# Swapping residues in a minibinder against flavodoxin

Target, flavodoxin (the sequence may be one domain of it): MQVKIVYASMTGNDEDMAEILEEDLQDAGFDVDSSDVSFTDASDYLNCDLCVFVTYTYGEGKMTDEIADFYEQLKTLDLTGKKFFVMGSGDKTYKEHYCENVFDFEKAFLAVGAEETVKPLTVENAPDDDDVDRIDAVAEQLADILNG
Starting minibinder, 94 residues, the first template: GPPERLRAKIGIPVHVADPAQAEALKARLEAVAAAVDASEGSVTLKYINPTEVHVLVTVDDVTRDEGPDLAEEVVAVAREVDPDASPMIDYSPR

Structure prediction before any mutation:
């Protein structure tokens, strides 16, 4: 079972989250490839069983160019038969815009035919110990789904 | 432990006219970072496309009072290039 993780990170928080999930899934016996959104074609998702995206949300949720470019590429794919999971970081001072890009990508994956596995996980800023536990729990759920 | 030492990471997506403008911005921000943290202050660029660069300013040693002043100066310099530039800021214990 092949997992592809793509992350967008400005200050390192989302890269850290992606690394935690990568390590958990590798420990569970999956073949995991992780790469930075700016250096990744969305068509790489066509070569995996589980598509993962980990993203920040900048300000009021307007996508930066690296995220917008990947988002537009993603919308051109047919991911029927693939599974997906999305998580990311945000700042709760933006209220209804908190982690908006996470949900933008959830909708995009669904629109291109991918099957949702676990509900999106949102983290305020840097992941704390409770957030790490939440990512670990998601990894266990993902492993069960992929093995089932 | 001592709460006065913080690491500051200030990330800014900046629209630039060309890569030379991005490199000039980097050099200016390196001077700002060095004024606060001469030994560990750094600036990195991530080139997204010909007109967008992500700037990351890292300083390993600021006080709680110095952090906001640094961020304000970094943003002001970035806004000379891109008037809409705004930061993402992370402070962590050192």
């Amino acid at each position: 079972m092949q997992v592809k993780i793509v992350y967008a990170s400005m200050t390192g928080n989302d890269e850290d989250m992606a690394e935690i999930l990568e390590e958990d899934l590798q420990d569970a016996g999956f073949d995991v490839d992780s790469s930075d959104v700016s250096f990744t074609d969305a068509s790489d998702y066509l070569n995996c069983d589980l598509c993962v995206f980990v993203t920040y949300t900048y300000g009021e949720g307007k996508m930066t160019d690296e995220i917008a470019d990947f988002y537009e590429q993603l919308k051109t794919l047919d991911l029927t038969g693939k599974k997906f999971f999305v998580m990311g970081s945000g700042d709760k001072t933006y209220k209804e815009h908190y982690c908006e890009n996470v949900f933008d990508f959830e909708k995009a994956f669904l629109a291109v035919g991918a099957e949702e596995t676990v509900k999106p996980l949102t983290v305020e800023n840097a992941p704390d110990d409770d957030d790490v536990d939440r990512i670990d729990a998601v990894a266990e759920q993902l492993a069960d789904i992929l093995n089932g | 432990g001592p709460p006065e030492r913080l690491r500051a990471k200030i990330g800014i997506p900046v629209h630039v006219a060309d890569p030379a403008q991005a490199e000039a911005l980097k050099a200016r921000l390196e001077a700002v970072a060095a004024a606060v943290d001469a030994s560990e202050g750094s600036v990195t660029l991530k080139y997204i496309n010909p007109t967008e660069v992500h700037v990351l300013v890292t300083v390993d040693d600021v006080t709680r009072d110095e952090g906001p002043d640094l961020a304000e100066e970094v943003v002001a310099v970035a806004r000379e290039v891109d008037p809409d530039a705004s930061p993402m800021i992370d402070y962590s214990p050192r």

Everything below about structure and binding is a computer prediction; none of it was measured in an assay.

Would G11M together with I48V strengthen how the binder grips the target?

No, the predicted grip weakens by a large margin, so the template stays as it was. Gly11, in the binder's first strand, has only slight contact with the target's Met10 and Thr11, while Met11 packs against Met10. Ile48, in strand 2, rests on the target's Asp65 and Glu66, but the shorter Val48 reaches only Glu66. Binder residues His54 and Leu56 also lose their packing on Met10 and Thr11. Perhaps the bulk at position 11 crowds its neighbors, though the pair can't say which swap does the harm.

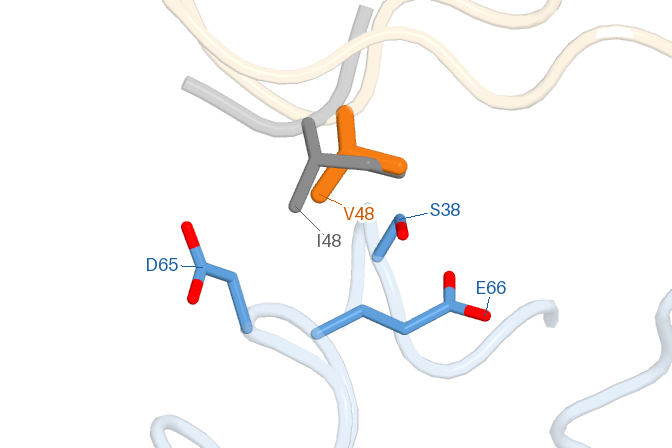
I48V beside the target's Ser38, Asp65 and Glu66, with the old side chain in gray, the new one in orange and the target's residues in blue. Only one of the repeated predictions is pictured each time, with dashes for its possible hydrogen bonds; some don't hold up in repeat predictions, and the text doesn't count them.

Is binding lost with E52P, in the binder's third strand?

Yes, binding is predicted to decline sharply, and the template is kept. Glu52 packs on the target's Asp65 and its side chain hydrogen-bonds to that residue's backbone, even though the two acids carry like charges. Pro52 keeps some packing but has no side-chain group to make the hydrogen bond, a likely part of the cost. Asn49 also loses its hydrogen bond to Asp65, and Lys46 its salt bridge with Glu66.

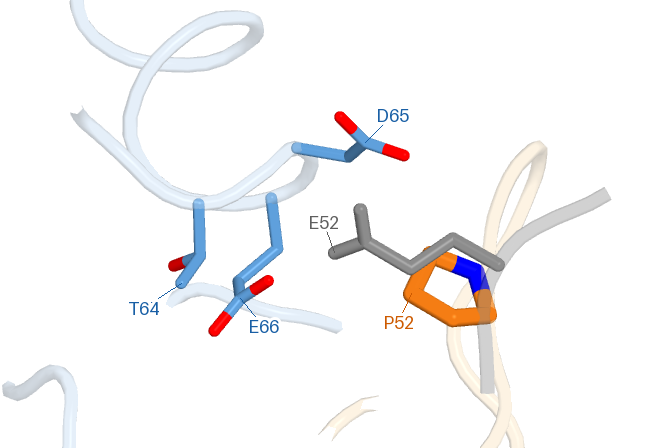
E52P, with the target's Thr64, Asp65 and Glu66.

Does N49D weaken the interaction between the binder and the target?

Yes, the interaction is predicted to weaken, and the template doesn't change. Asn49, in strand 2, hydrogen-bonds to the target's Asp65. Asp49 is close to Asp65 in size, but it brings a negative charge up to another one, and the hydrogen bond is gone. Repulsion between the two acids is the probable reason: a neutral amide suits this spot better than a carboxylate.

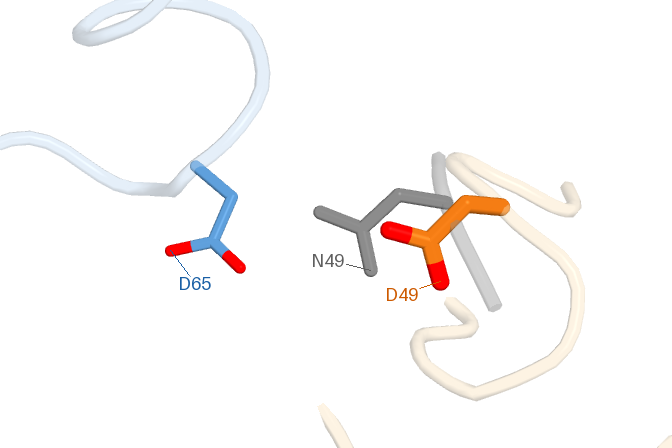
N49D, facing the target's Asp65.

Would K9P and D90N, on strands 1 and 4, make the binder hold on more tightly?

No, this mutant is predicted to bind far less well, and the template stays. Pro9 still packs on the target's Thr11, as Lys9 does. Asn90 even gains hydrogen bonds to the target's Thr11, Asn13 and Asn125, where Asp90 has only slight contact. Elsewhere, Lys46 loses its salt bridge with Glu66. The contacts don't account for so large a drop, and the two swaps can't be separated. It is a useful warning that more hydrogen bonds in a model need not mean a better predicted binder.

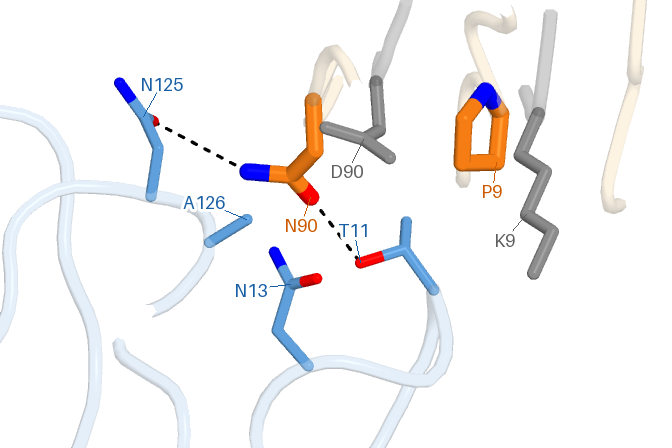
K9P and D90N, near the target's Thr11, Asn13, Asn125 and Ala126.

Is binding lost when K9G is joined by E52D?

Yes, binding is predicted to decline, so neither swap is carried forward. Gly9 has no side chain to pack on the target's Thr11, and only slight contact remains. Asp52 is still acidic but one carbon shorter than Glu52. It loses both the packing on Asp65 and the hydrogen bond to its backbone, yet stays close enough for like charges to meet. Keeping the repulsion without the compensating contacts may explain part of the decline, but the swaps came together.

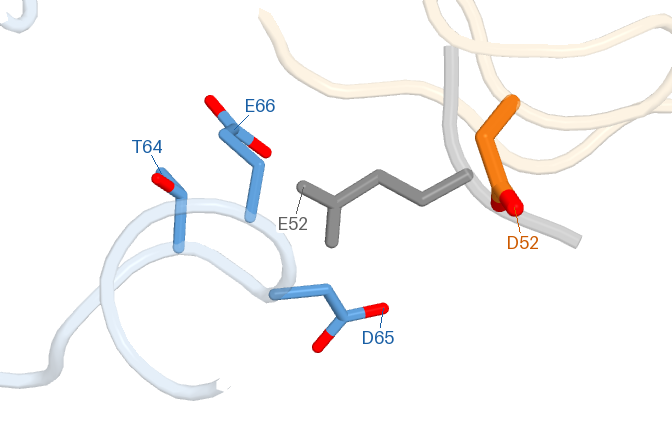
E52D, with the target's Thr64, Asp65 and Glu66.

Does L56P, in the third strand, weaken the hold on the target?

Yes, and the predicted loss is large; the template keeps its leucine. Leu56 packs on the target's Thr11. The model doesn't place Pro56 with enough certainty to read any contacts from it. Proline often fits poorly within a strand, so the damage may lie in the binder's own fold as much as in the lost contact.

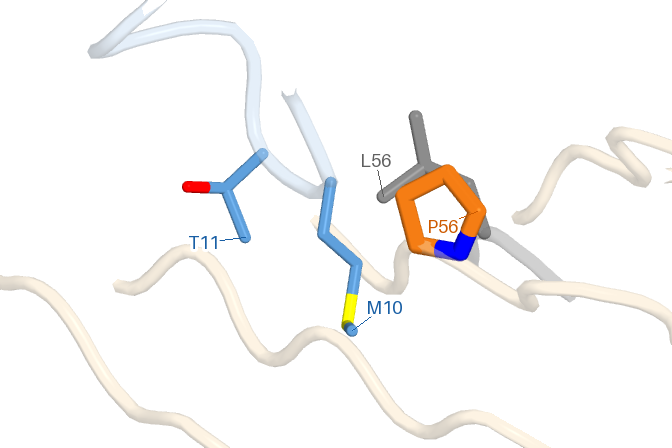
L56P, near the target's Met10 and Thr11.

Would A85V, in a loop, strengthen the binder's grip?

Yes, the grip is predicted to improve, and Val85 joins the template. The surprise is that position 85 itself hardly changes: both Ala85 and Val85 only graze the target's Tyr58. What shifts is nearby, where Ser86 now packs on Tyr58 and Glu52 on Thr64. The larger side chain may help settle the loop, but the contacts at position 85 alone don't explain the gain.

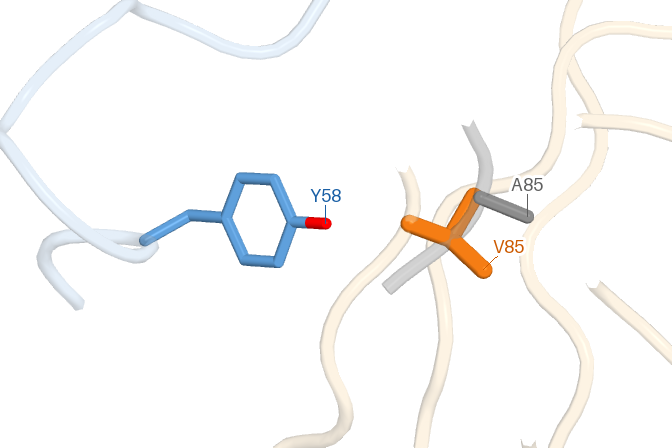
A85V, beside the target's Tyr58.

Is binding lost with P13Q and E52M, made on the template that now carries Val85?

Yes, the predicted loss is large, and both swaps are dropped. Pro13, in strand 1, packs on the target's Met10, Tyr58 and Thr64. Gln13 gains hydrogen bonds to Tyr58 and to the backbone of Asp65, but gives up Met10. Met52 removes Glu52's negative charge near Asp65, along with its hydrogen bond. Lys46 and Asn49 lose polar contacts too. Trading a nonpolar contact with Met10 for polar ones may be a poor exchange, though the pair leaves the blame unassigned.

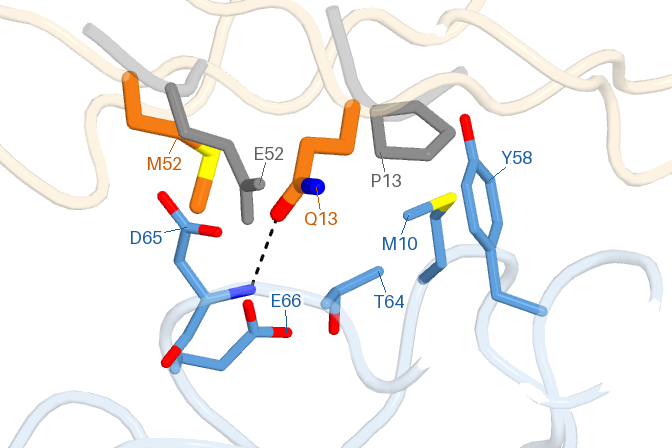
P13Q and E52M, with the target's Met10, Tyr58, Thr64, Asp65 and Glu66.

Does K46N, in strand 2, weaken the interaction?

Yes, it is predicted to weaken it, and Lys46 stays in the template. Lys46 forms salt bridges with the target's Asp36 and Glu66, hydrogen-bonds to Ser38 and packs on Phe39. Asn46 is shorter and uncharged, and it holds no steady contact with the target at all. Losing a positive charge that sits between two acids is a straightforward likely reason.

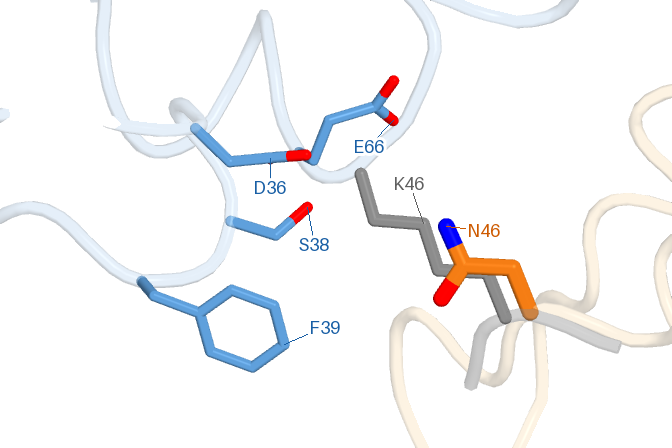
K46N, among the target's Asp36, Ser38, Phe39 and Glu66.

Would E52S and S86Y together tighten the grip?

Yes, this mutant is predicted to bind better, and both swaps enter the template alongside Val85. Ser52 is small and neutral: it hydrogen-bonds to the target's Asp65 without Glu52's like charge. His15, in strand 1, now packs on Asp65 and hydrogen-bonds to it as well. In the loop, Tyr86 keeps the backbone hydrogen bond and the packing on Tyr58 that Ser86 already had. Some contacts are lost, including Lys46's salt bridge with Glu66 and Asn49's hydrogen bond to Asp65. Relief of charge repulsion is a reasonable guess, but the pair alone doesn't show which swap matters.

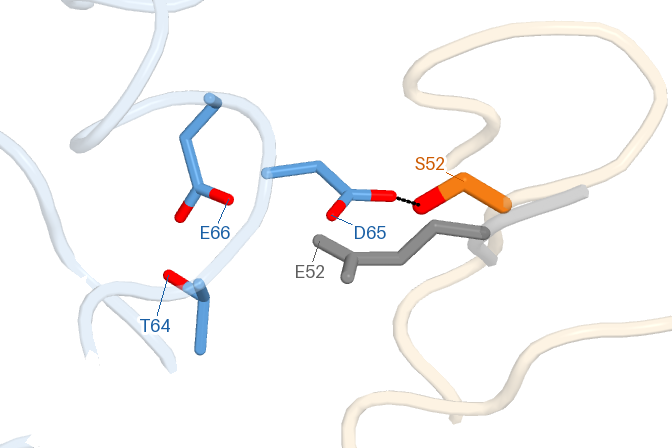
E52S, with the target's Thr64, Asp65 and Glu66.

Is binding lost with I48K, which sets a positive charge near acidic target residues?

Yes, the predicted loss is large, and Ile48 is kept. On paper the swap looks inviting. Lys48 still packs on the target's Glu66 and adds a hydrogen bond to Ser38, but no salt bridge forms, and His54 loses its packing on Glu66. A likely reason is that this spot favors a nonpolar side chain, so a charge pays a price here that the new hydrogen bond doesn't repay.

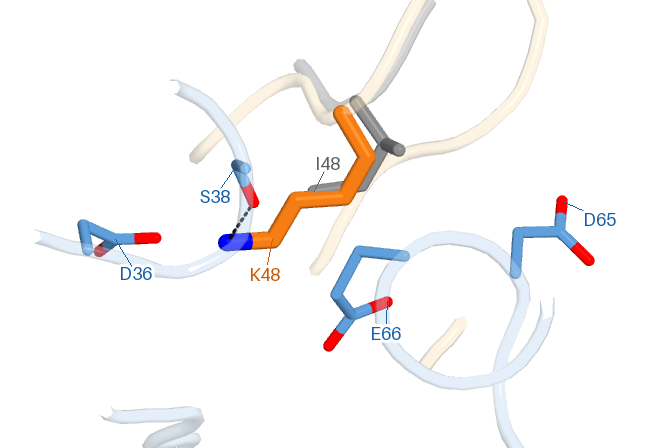
I48K, near the target's Asp36, Ser38, Asp65 and Glu66.

Does Y86M weaken the interaction?

No, the interaction is predicted to be essentially unaffected, and the template keeps Tyr86. Met86 retains the backbone hydrogen bond to the target's Tyr58 and the packing on it, and also packs on the target's Tyr94. Since the backbone makes the hydrogen bond, the side chain can change without breaking it. An aromatic ring doesn't appear to be essential here.

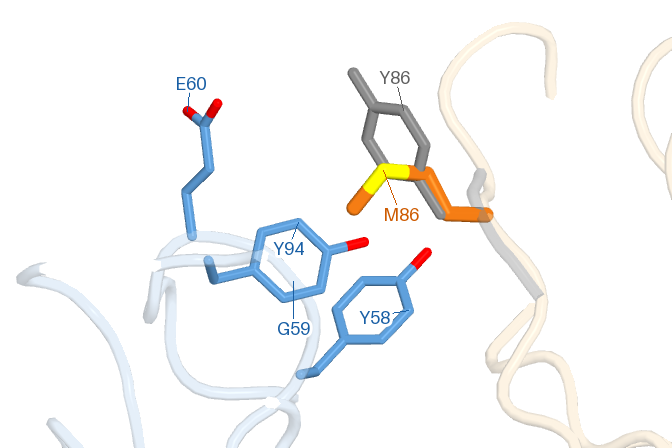
Y86M, with the target's Tyr58, Gly59, Glu60 and Tyr94.

Would S52D and L56M, both in strand 3, strengthen the grip?

No, the predicted grip is far weaker, and the template stays as it was. Asp52 packs on the target's Asp65 but swaps Ser52's hydrogen bond for a clash of like charges. Met56 packs on Thr11 just as Leu56 does. The returning negative charge is the more visible problem, although the two swaps aren't tested apart.

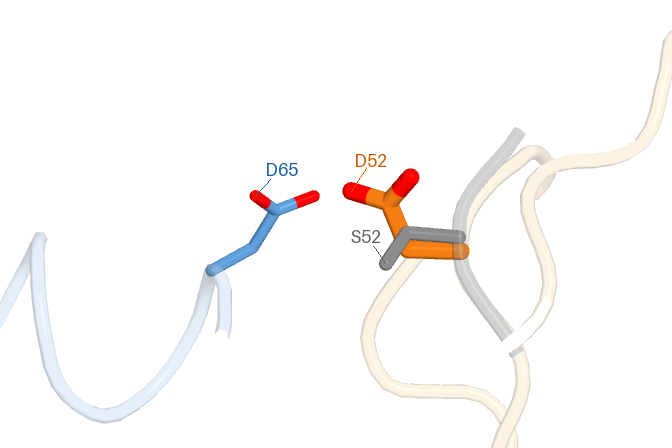
S52D, facing the target's Asp65.

Is binding lost with H54S and Y86P?

Yes, binding is predicted to fall a long way, and neither swap is kept. His54, in strand 3, packs on the target's Met10 and Glu66 and hydrogen-bonds to Glu66. Ser54 is too small to do the same and has only slight contact with Met10. Pro86 preserves both of Tyr86's contacts with Tyr58. The contacts therefore point toward the loss of His54, without proving it.

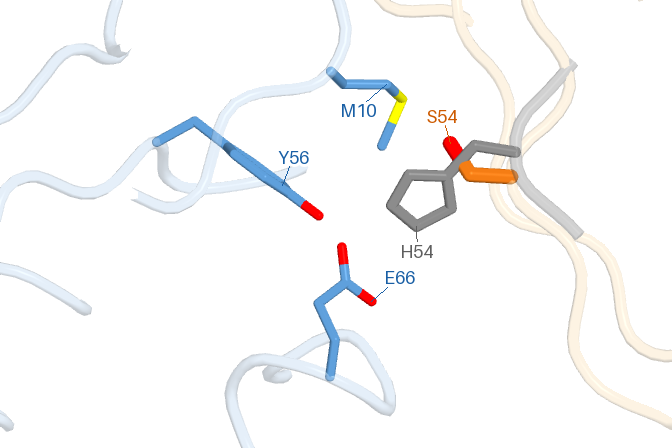
H54S, near the target's Met10, Tyr56 and Glu66.

Does Y86N weaken the hold?

No, the hold is predicted to stay about where it was, so Tyr86 remains. Asn86 is smaller and polar, yet it keeps the backbone hydrogen bond to the target's Tyr58 and the packing on it. Like Met86 before it, Asn86 suggests that this loop position tolerates quite different side chains.

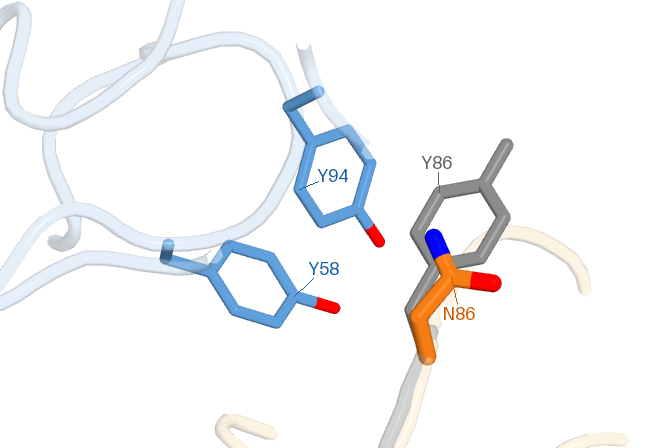
Y86N, with the target's Tyr58 and Tyr94.

Would D90P, in strand 4, improve the grip?

No, the grip is predicted to weaken, and Asp90 stays. In the current template, Asp90 hydrogen-bonds to the target's Thr11 and Asn13. Pro90 packs on both, but its side chain can't hydrogen-bond. Tyr86 picks up new contacts with Gly59 and Glu60, which evidently don't make up the difference. The loss of polar pairing is the likely reason.

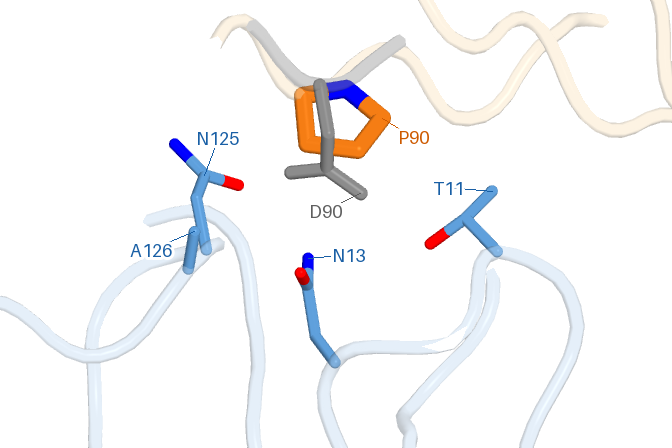
D90P, among the target's Thr11, Asn13, Asn125 and Ala126.

Is binding lost with G11F and I12F, two aromatic rings side by side in strand 1?

Yes, binding is predicted to decline, and the template is unchanged. Phe11 packs on the target's Met10 and Thr11, and Phe12 on Tyr58, where Gly11 and Ile12 had only slight contact. But Met88, in strand 4, loses its packing on Met10 and Tyr56. The added bulk probably displaces contacts that were already working, though the two rings can't be judged separately.

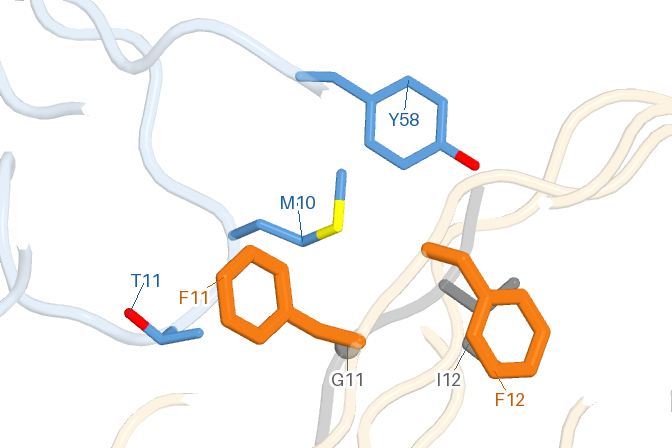
G11F and I12F, with the target's Met10, Thr11 and Tyr58.

Does G11D, tried alone, weaken the interaction?

Yes, and the predicted loss is large; Gly11 stays. Asp11 packs on the target's Met10, but Pro13 and Met88 lose their packing on that same residue, and Leu56 loses Thr11. A charged side chain is a poor match for nonpolar Met10, and it seems to cost more than it brings.

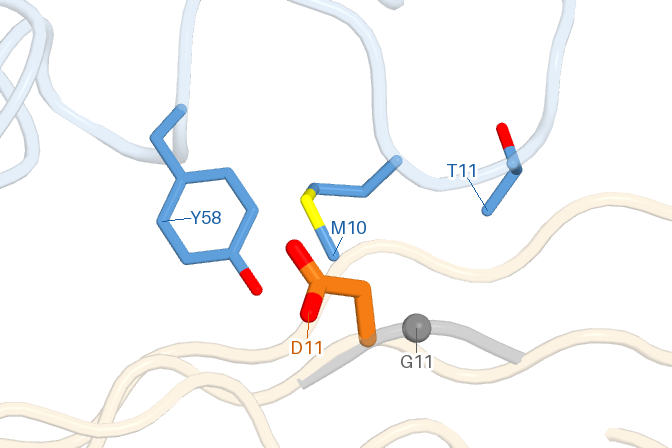
G11D, near the target's Met10, Thr11 and Tyr58.

The best design is therefore the last template, the start plus A85V, E52S and S86Y, and it is predicted to bind far better than the start.

Final design: GPPERLRAKIGIPVHVADPAQAEALKARLEAVAAAVDASEGSVTLKYINPTSVHVLVTVDDVTRDEGPDLAEEVVAVAREVDPDVYPMIDYSPR

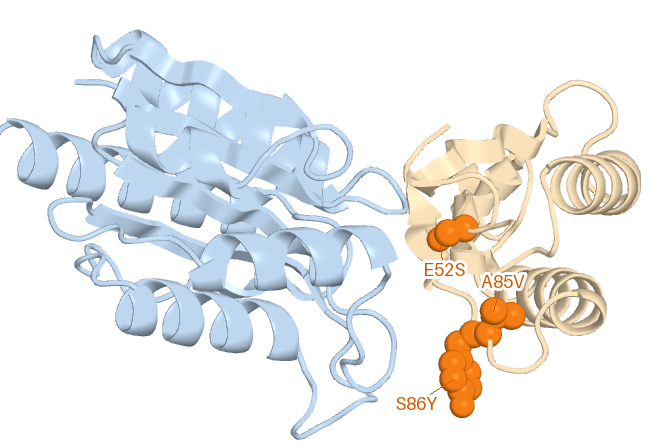
The whole final complex, with the target in pale blue, the binder in pale orange, and the side chains that differ from the start as orange spheres.

What does this target want from a binder? The predictions favor a nonpolar patch around the target's Met10, Thr11 and Tyr58, served by Pro13, Leu56 and Met88. Leu56 shouldn't become proline. Gly11 is best left without a side chain: Asp fails there alone, and Met and Phe fail in company.

Around the target's acidic Asp36, Asp65 and Glu66, the needs differ by position. Position 46 wants a long, positive side chain. Position 48 wants a nonpolar one, and lysine is costly there. Position 49 favors neutral Asn over Asp. Position 52 seems to want something small, neutral and able to hydrogen-bond. Serine arrived there with Tyr86, but Met and Asn do about as well as Tyr at 86, which hints, without proof, that Ser52 matters more. Avoid proline at 52, and be wary of acids there. His54 looks worth keeping, on evidence from a paired swap.

At the edge, Asp90 is preferred to proline for its hydrogen bonds to Thr11 and Asn13. In the loop, Val85 helps for reasons the contacts leave open, while position 86 is forgiving as long as its backbone still meets Tyr58.